Designing a minibinder for the edge of a UspA domain

The exposed edge of a beta strand poses a chemical problem. Its backbone offers hydrogen bonds that water already satisfies, so a binder has to replace them in good geometry while fitting its side chains to the surface on either side. Here the strand belongs to a UspA domain-containing protein from Alphaproteobacteria, and it is flanked by an acidic helix and a more hydrophobic one. All structures and binding effects below are predictions and may be mistaken.

Target: MAPPETKLILCPINLRHAELDYSEYEEAVAMAKRRGARLILMTVSPEFERNLNIRDVDGYWKEEMAKFLKSHPAEGVELETVVRKGSTHREIVRLAKERKVDVIVMKSANPKVQDYLLGTTASHVVAYAPCSVYVVRSYPHT

Starting binder, 63 residues: MDALEKIEAYMQRKGYNFRIRENEKGYIIGQFLVDPENPFSPEERLREIALALRLLEKAEAEQ

Predicted starting complex, target first:
């Protein structure tokens, strides 16, 4: 049996930290180019974002996504952005099922030592995802 | 890389289609490839991953 083709990649990104380390985005874009796949760039706003003005949380994160993409364009890649609110790992798995995502490319961990290879979010996504999951650990900037 | 090789071997012994690769920018990528014949439930997978990470953590602490 031939390996499944990759037509749709999902890349969750934490926009609060993305300017420090966007290695998962870089890998997702590179994979999309290599495989001729479309890319969904996703962020999930936790239910606890009380430090933001809540009146327009969706608009806020959509603008933050646009700022990130202006600084880091995905040239040659068909890209869609998605903002969700809720539990990060559940919303990632939910979107992957809804859109029939072929591969999830995500950050492996918070850079703290105790989350060595996989953080809590990545561990849950790997456990529950309906598709292959690539977890990225950037080497030099943690 | 010895710790990463041990994790790779452990996960493969447990029946996961798991590989560790390095990309062209030097990022380490853990590839958890879908395997329709994997018998584990999501809860079992989460438990095995947590155990593997704990074993790795112990190995580092003993150095």

The binder lays its second strand along the target's edge, pairing the backbones of I28, G30 and F32 with target R137, V135 and V133. Its second helix covers the target's surface around V126 and A127. Mutations always refer to the binder, and each design is compared with the reference, the best so far.

Y27E+Q31I+E60V is inferior to the starting design by the score. The binder's Y27 normally rests against target S23, E26, V136 and S138, its Q31 meets target Y134, and its E60 is free. The mutant cannot be placed reliably, so its contacts cannot tell us which mutation is responsible.

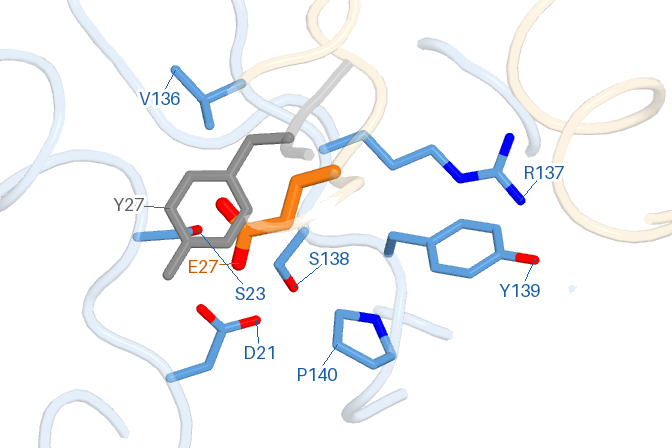
Y27E overlaid on the earlier design's pose near target S23, V136 and S138, with the old side chain gray, the new one orange and target residues blue. Dashes in these pictures mark polar contacts in a single prediction; the text follows the consensus of the predictions, so the two can differ.

E60D leaves predicted binding about the same. This second-helix glutamate has no lasting partner, and the shorter aspartate sits near the like charge of target D115 at no evident cost. The reference stays.

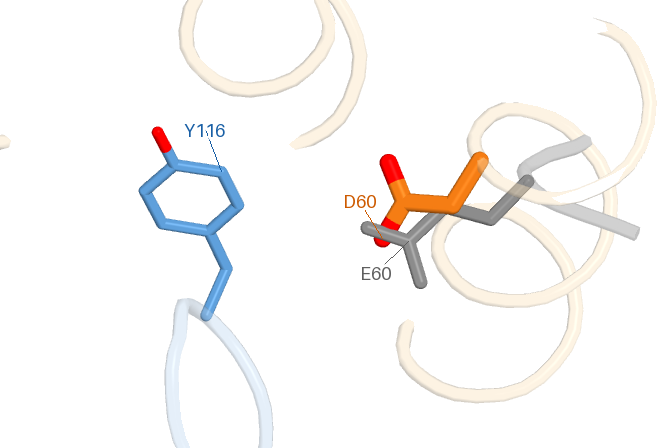
E60D beside target Y116.

With I49M+A50R+L53F, the modelled interaction gets stronger, and this design becomes the reference. In the second helix, I49 touched only target V126, whereas the longer, flexible methionine also reaches L118 and S123. F53 keeps target L118 but loses L117, and R50 finds no partner. The methionine's wider reach is a plausible explanation, though it is not tested alone.

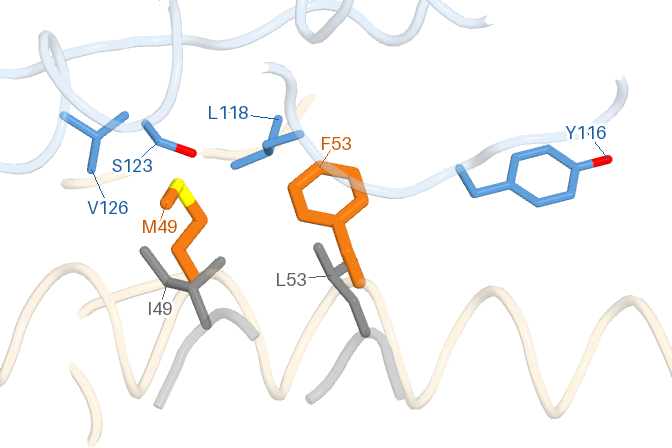
I49M and L53F near target L118, S123 and V126, with the old binder overlaid on the new pose.

The predicted effect of G26L is negative. This glycine in the binder's second strand only grazes target Y139. Leucine reaches target S23 and V136, but the binder moves, losing the hydrogen bonds from its N23 to target E27 and from its Y27 to target E26. The new side chain seems to compete with Y27 for space.

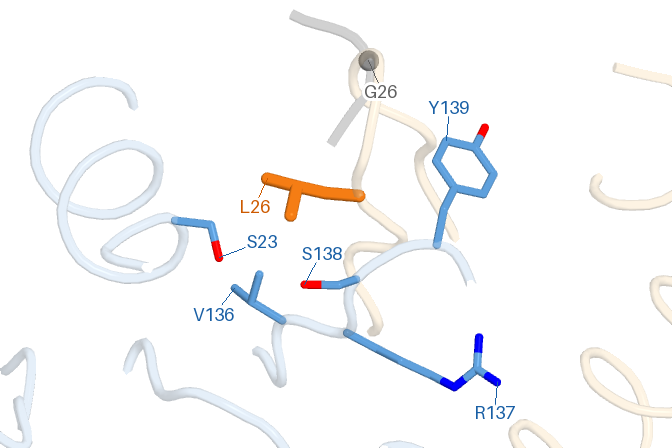
G26L near target S23, V136 and Y139, with the old binder overlaid on the new pose.

V34H+E57M+E60K makes no real difference to the score and is not kept. In the loop after the binder's strand, histidine preserves valine's backbone hydrogen bond to target S132 and adds contact with P130. Both helix glutamates give up target Y116, and E60's salt bridge to target R137, present in this reference, disappears. Gains and losses may cancel.

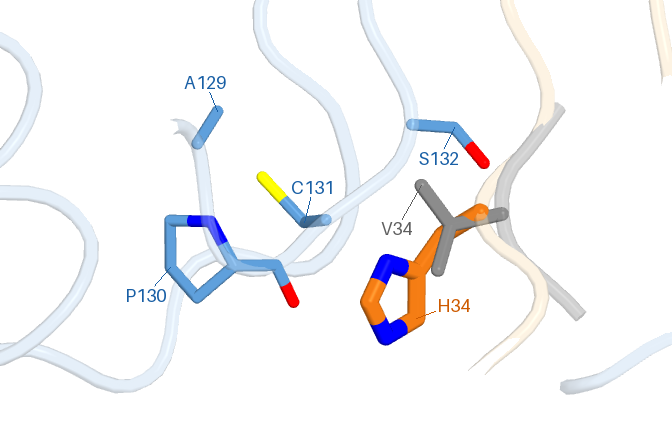
V34H beside target P130, C131 and S132.

E24A+L33F+F53Q is expected to be a weaker binder. The loop residue E24 had hardly any contact to lose, F33 meets target Y134 as leucine did, and Q53 still touches target L118. A polar amide may suit that leucine less than an aromatic ring does, and the binder's M49 loses target S123, but no single cause stands out.

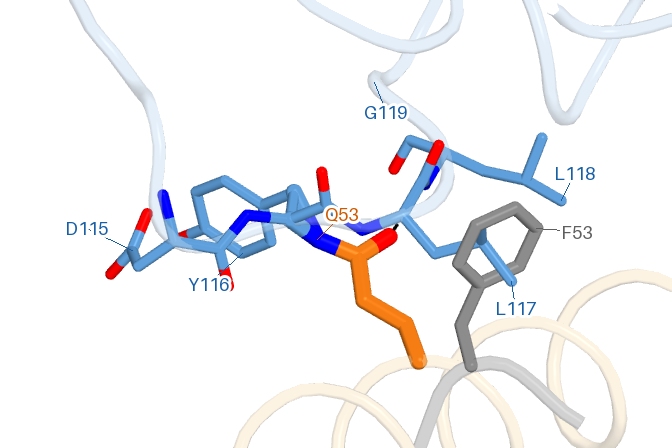
F53Q near target Y116, L117 and L118.

L33N is superior by the score and becomes the reference. Leucine in this binder loop leaned on target Y134, while asparagine only brushes target S132. The binder's Q31 now hydrogen-bonds to Y134, and its E57 reaches target L117. A smaller, polar residue may let the neighbouring strand settle more comfortably.

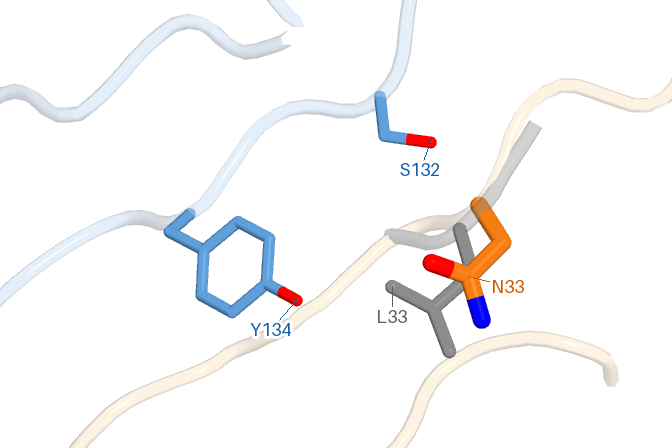
L33N with target S132 and Y134.

For Y27E+F53L+E62A, the modelled interaction gets much weaker. Glutamate at binder position 27 gives up tyrosine's hydrogen bond to target E26 and scarcely reaches S23 and V136. L53 trades target L117, V135 and R137 for L118, and position 62 stays clear of the target. Bringing an acid toward the acidic helix is a likely cost, though the mutations are not separated here.

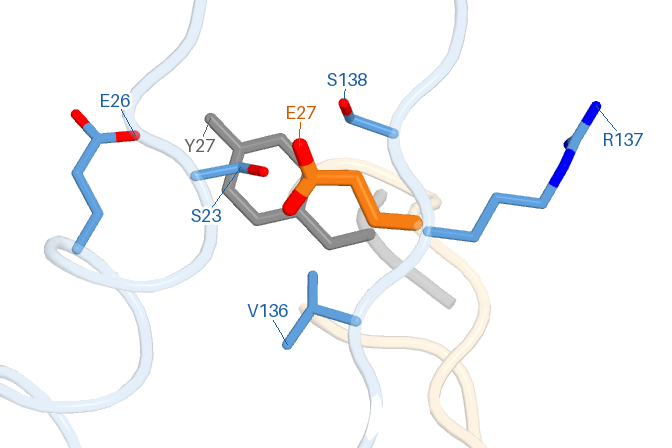
Y27E near target S23, E26 and V136.

E24D has an essentially neutral predicted effect, and the reference stands. Neither acid engages the target from this binder loop.

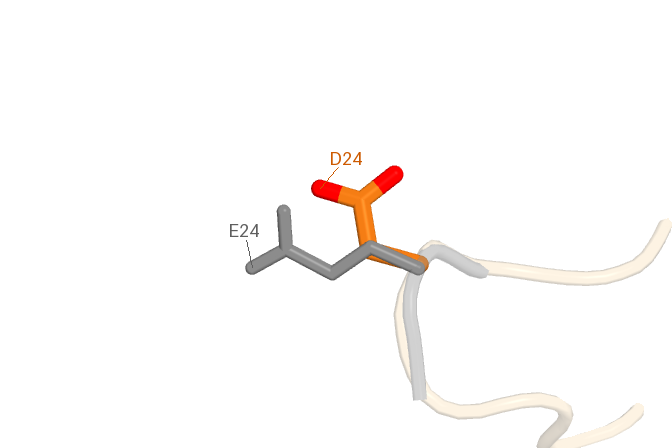
E24D, with no target residue close enough to draw.

E24D+F53L+L56I is expected to be a stronger binder, and all three mutations are carried forward. D24 remains free, L53 loses phenylalanine's contacts, and I56 skims target R137 as leucine did. Elsewhere, binder F32 gains target V135, M49 gains A122, and E57 forms a salt bridge with R137, although Y27 lets go of target E26. Less bulk at position 53 may let the helix reseat, but that is an inference from a combined change.

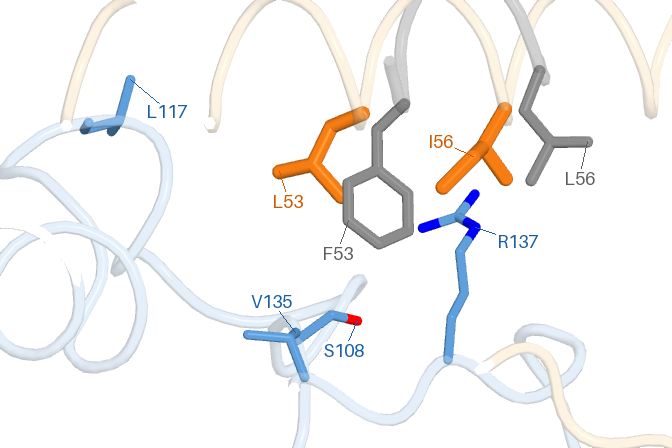
F53L and L56I near target L117, V135 and R137.

R21V+Q31V+V34P is far inferior by the score. In the reference, binder R21 is free on the first strand, Q31 lies against target Y134, and V34 makes a backbone hydrogen bond to target S132. The mutant has no trustworthy placement. Proline lacks an amide hydrogen and restricts the backbone, which could contribute.

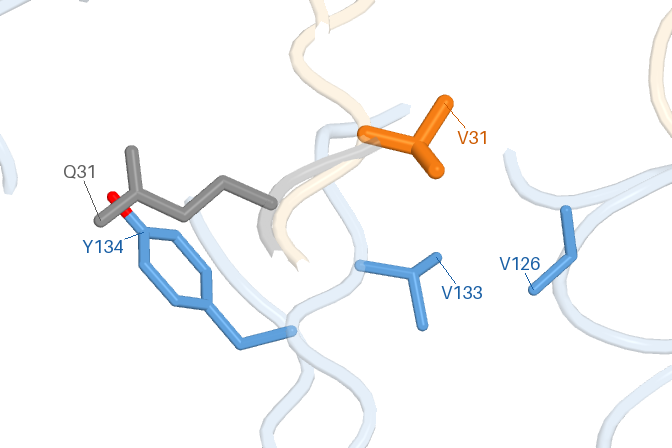
Q31V with target V126, V133 and Y134.

Q31V alone has a strongly negative predicted effect. Valine still touches target Y134, but the binder is displaced, losing the links from its N23 to target E27, F32 to V135 and V34 to S132. Although valine generally favors strands, its short, branched shape seems to fit here less well than a flexible, polar glutamine.

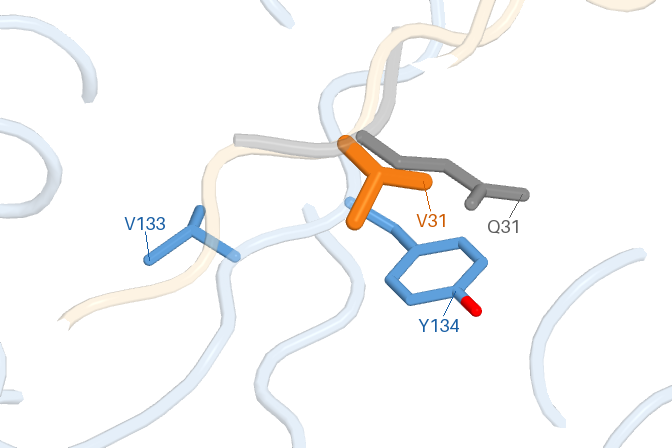
Q31V beside target V133 and Y134.

Y27D+I29V+F32Y is expected to be a much weaker binder. The original strand residues cover a broad surface: Y27 meets target S23, V136 and S138, I29 meets E27, Y134 and V136, and F32 meets V126 and V135. The mutations shrink two side chains and add a hydroxyl to the third. With no dependable model of the complex, their effects cannot be apportioned.

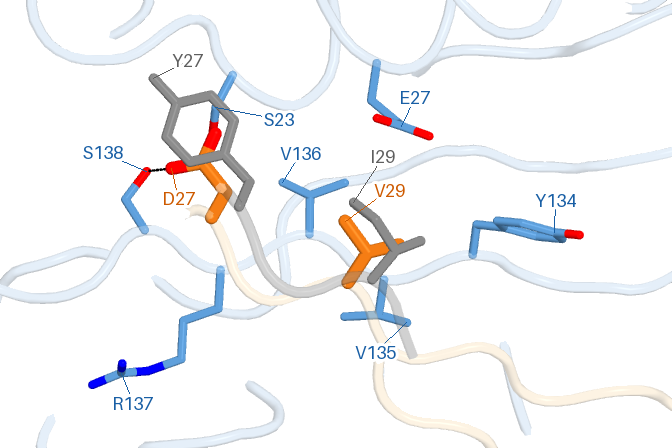
Y27D and I29V near target S23, E27, Y134 and V136.

With I28M+Q31V+V34P, the modelled interaction weakens sharply. The binder's strand appears to slip by one residue. M28 loses the backbone bond to target R137 and takes over I29's partners, V31 assumes F32's pairing with target V133, and P34 comes away from the target. Q31V is costly even alone, so the part played by the other two is unclear.

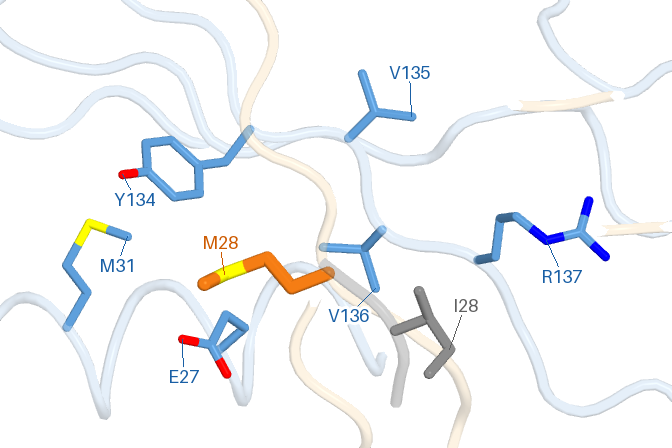
I28M near target E27, Y134 and V136.

The predicted effect of E60Y is large and negative. The binder's salt bridge to target R137 gives way to a contact with target Y139, and the strand realigns so that Y27 replaces I28 as R137's backbone partner. An earlier design lost this bridge with little net change, so the ring may be drawing the binder out of register.

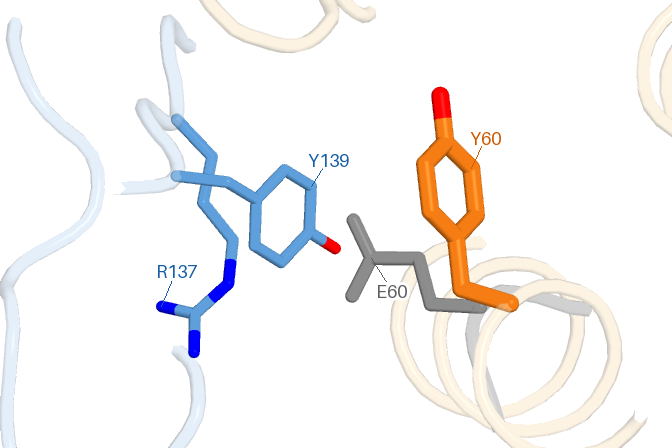
E60Y with target R137 and Y139.

Y27E by itself is much inferior by the score. Tyrosine covers target S23, V136 and S138, which glutamate only brushes, and the bridge from binder E57 to target R137 also goes. This spot apparently prefers a broad, neutral ring to an acid, consistent with the other designs that put an acid here.

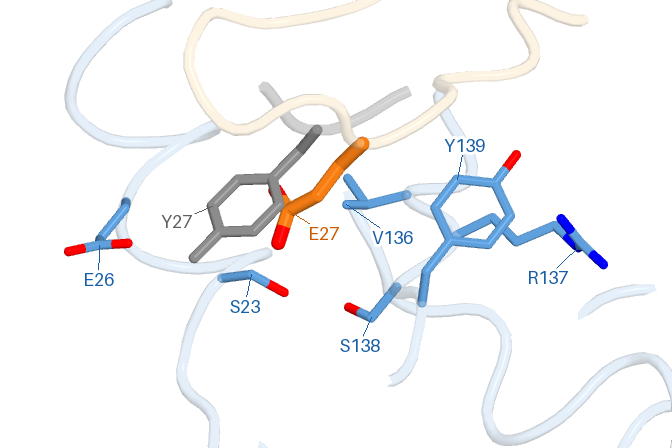
Y27E beside target S23, E26, V136 and S138.

For R21L+K25R+F32I, the predicted effect is heavily negative. Binder L21 gains target Y134, and R25 keeps lysine's salt bridge to target E26. I32 retains the backbone bond to target V133 but loses phenylalanine's contacts with V126 and V135, and binder I28 unpairs from target R137. The missing ring is a reasonable suspect, though not an isolated one.

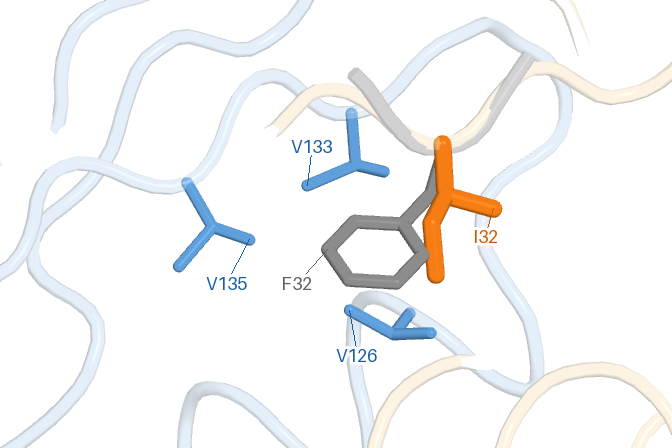
F32I with target V126, V133 and V135.

R45N makes the modelled interaction far weaker. From the binder's second helix, arginine lies across target V126 and A127 and hydrogen-bonds to the backbone of V126. Asparagine keeps only a contact with V126. The binder moves, and its F32 and V34 lose contacts too, suggesting that arginine's reach steadies the neighbouring strand.

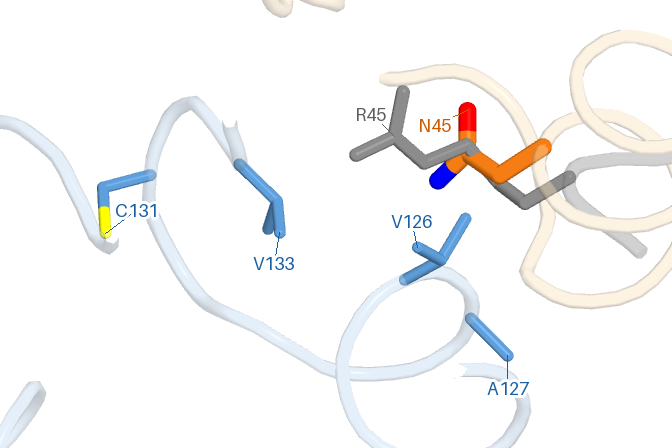
R45N near target V126 and A127.

The best design overall is the one made by E24D+F53L+L56I. It differs from the start by E24D+L33N+I49M+A50R+L56I, with position 53 back at leucine. It is expected to be a much stronger binder than the starting design, and its interface is predicted with confidence.

Final binder: MDALEKIEAYMQRKGYNFRIRENDKGYIIGQFNVDPENPFSPEERLREMRLALRLIEKAEAEQ

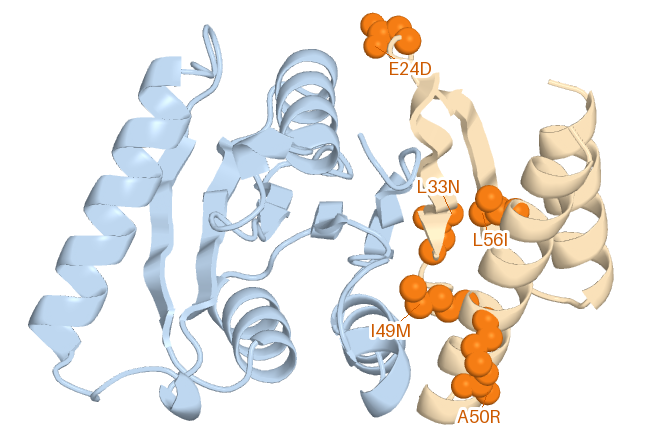
The final complex, with the target pale blue, the binder pale orange and side chains that differ from the start as orange spheres.

The predictions favor a strand held in register, with binder positions 28, 30 and 32 paired to target R137, V135 and V133, and position 34 bonded to S132. Along it they favor glycine at 26, tyrosine at 27, glutamine at 31 and a small polar residue at 33. Hydrophobic I29 and F32 cover the target's strand, though neither is tested alone. From the helix, they favor a long arginine at 45 reaching the target's backbone and, less certainly, methionine at 49 over target A122, S123 and V126. Binder N23 and K25 meet the acidic helix, while E57 and E60 complement target R137. The changes to avoid, by these predictions, are leucine at 26, an acid at 27, valine at 31, a short side chain at 45 and tyrosine at 60, most of which displace the binder even as they keep or add a local contact.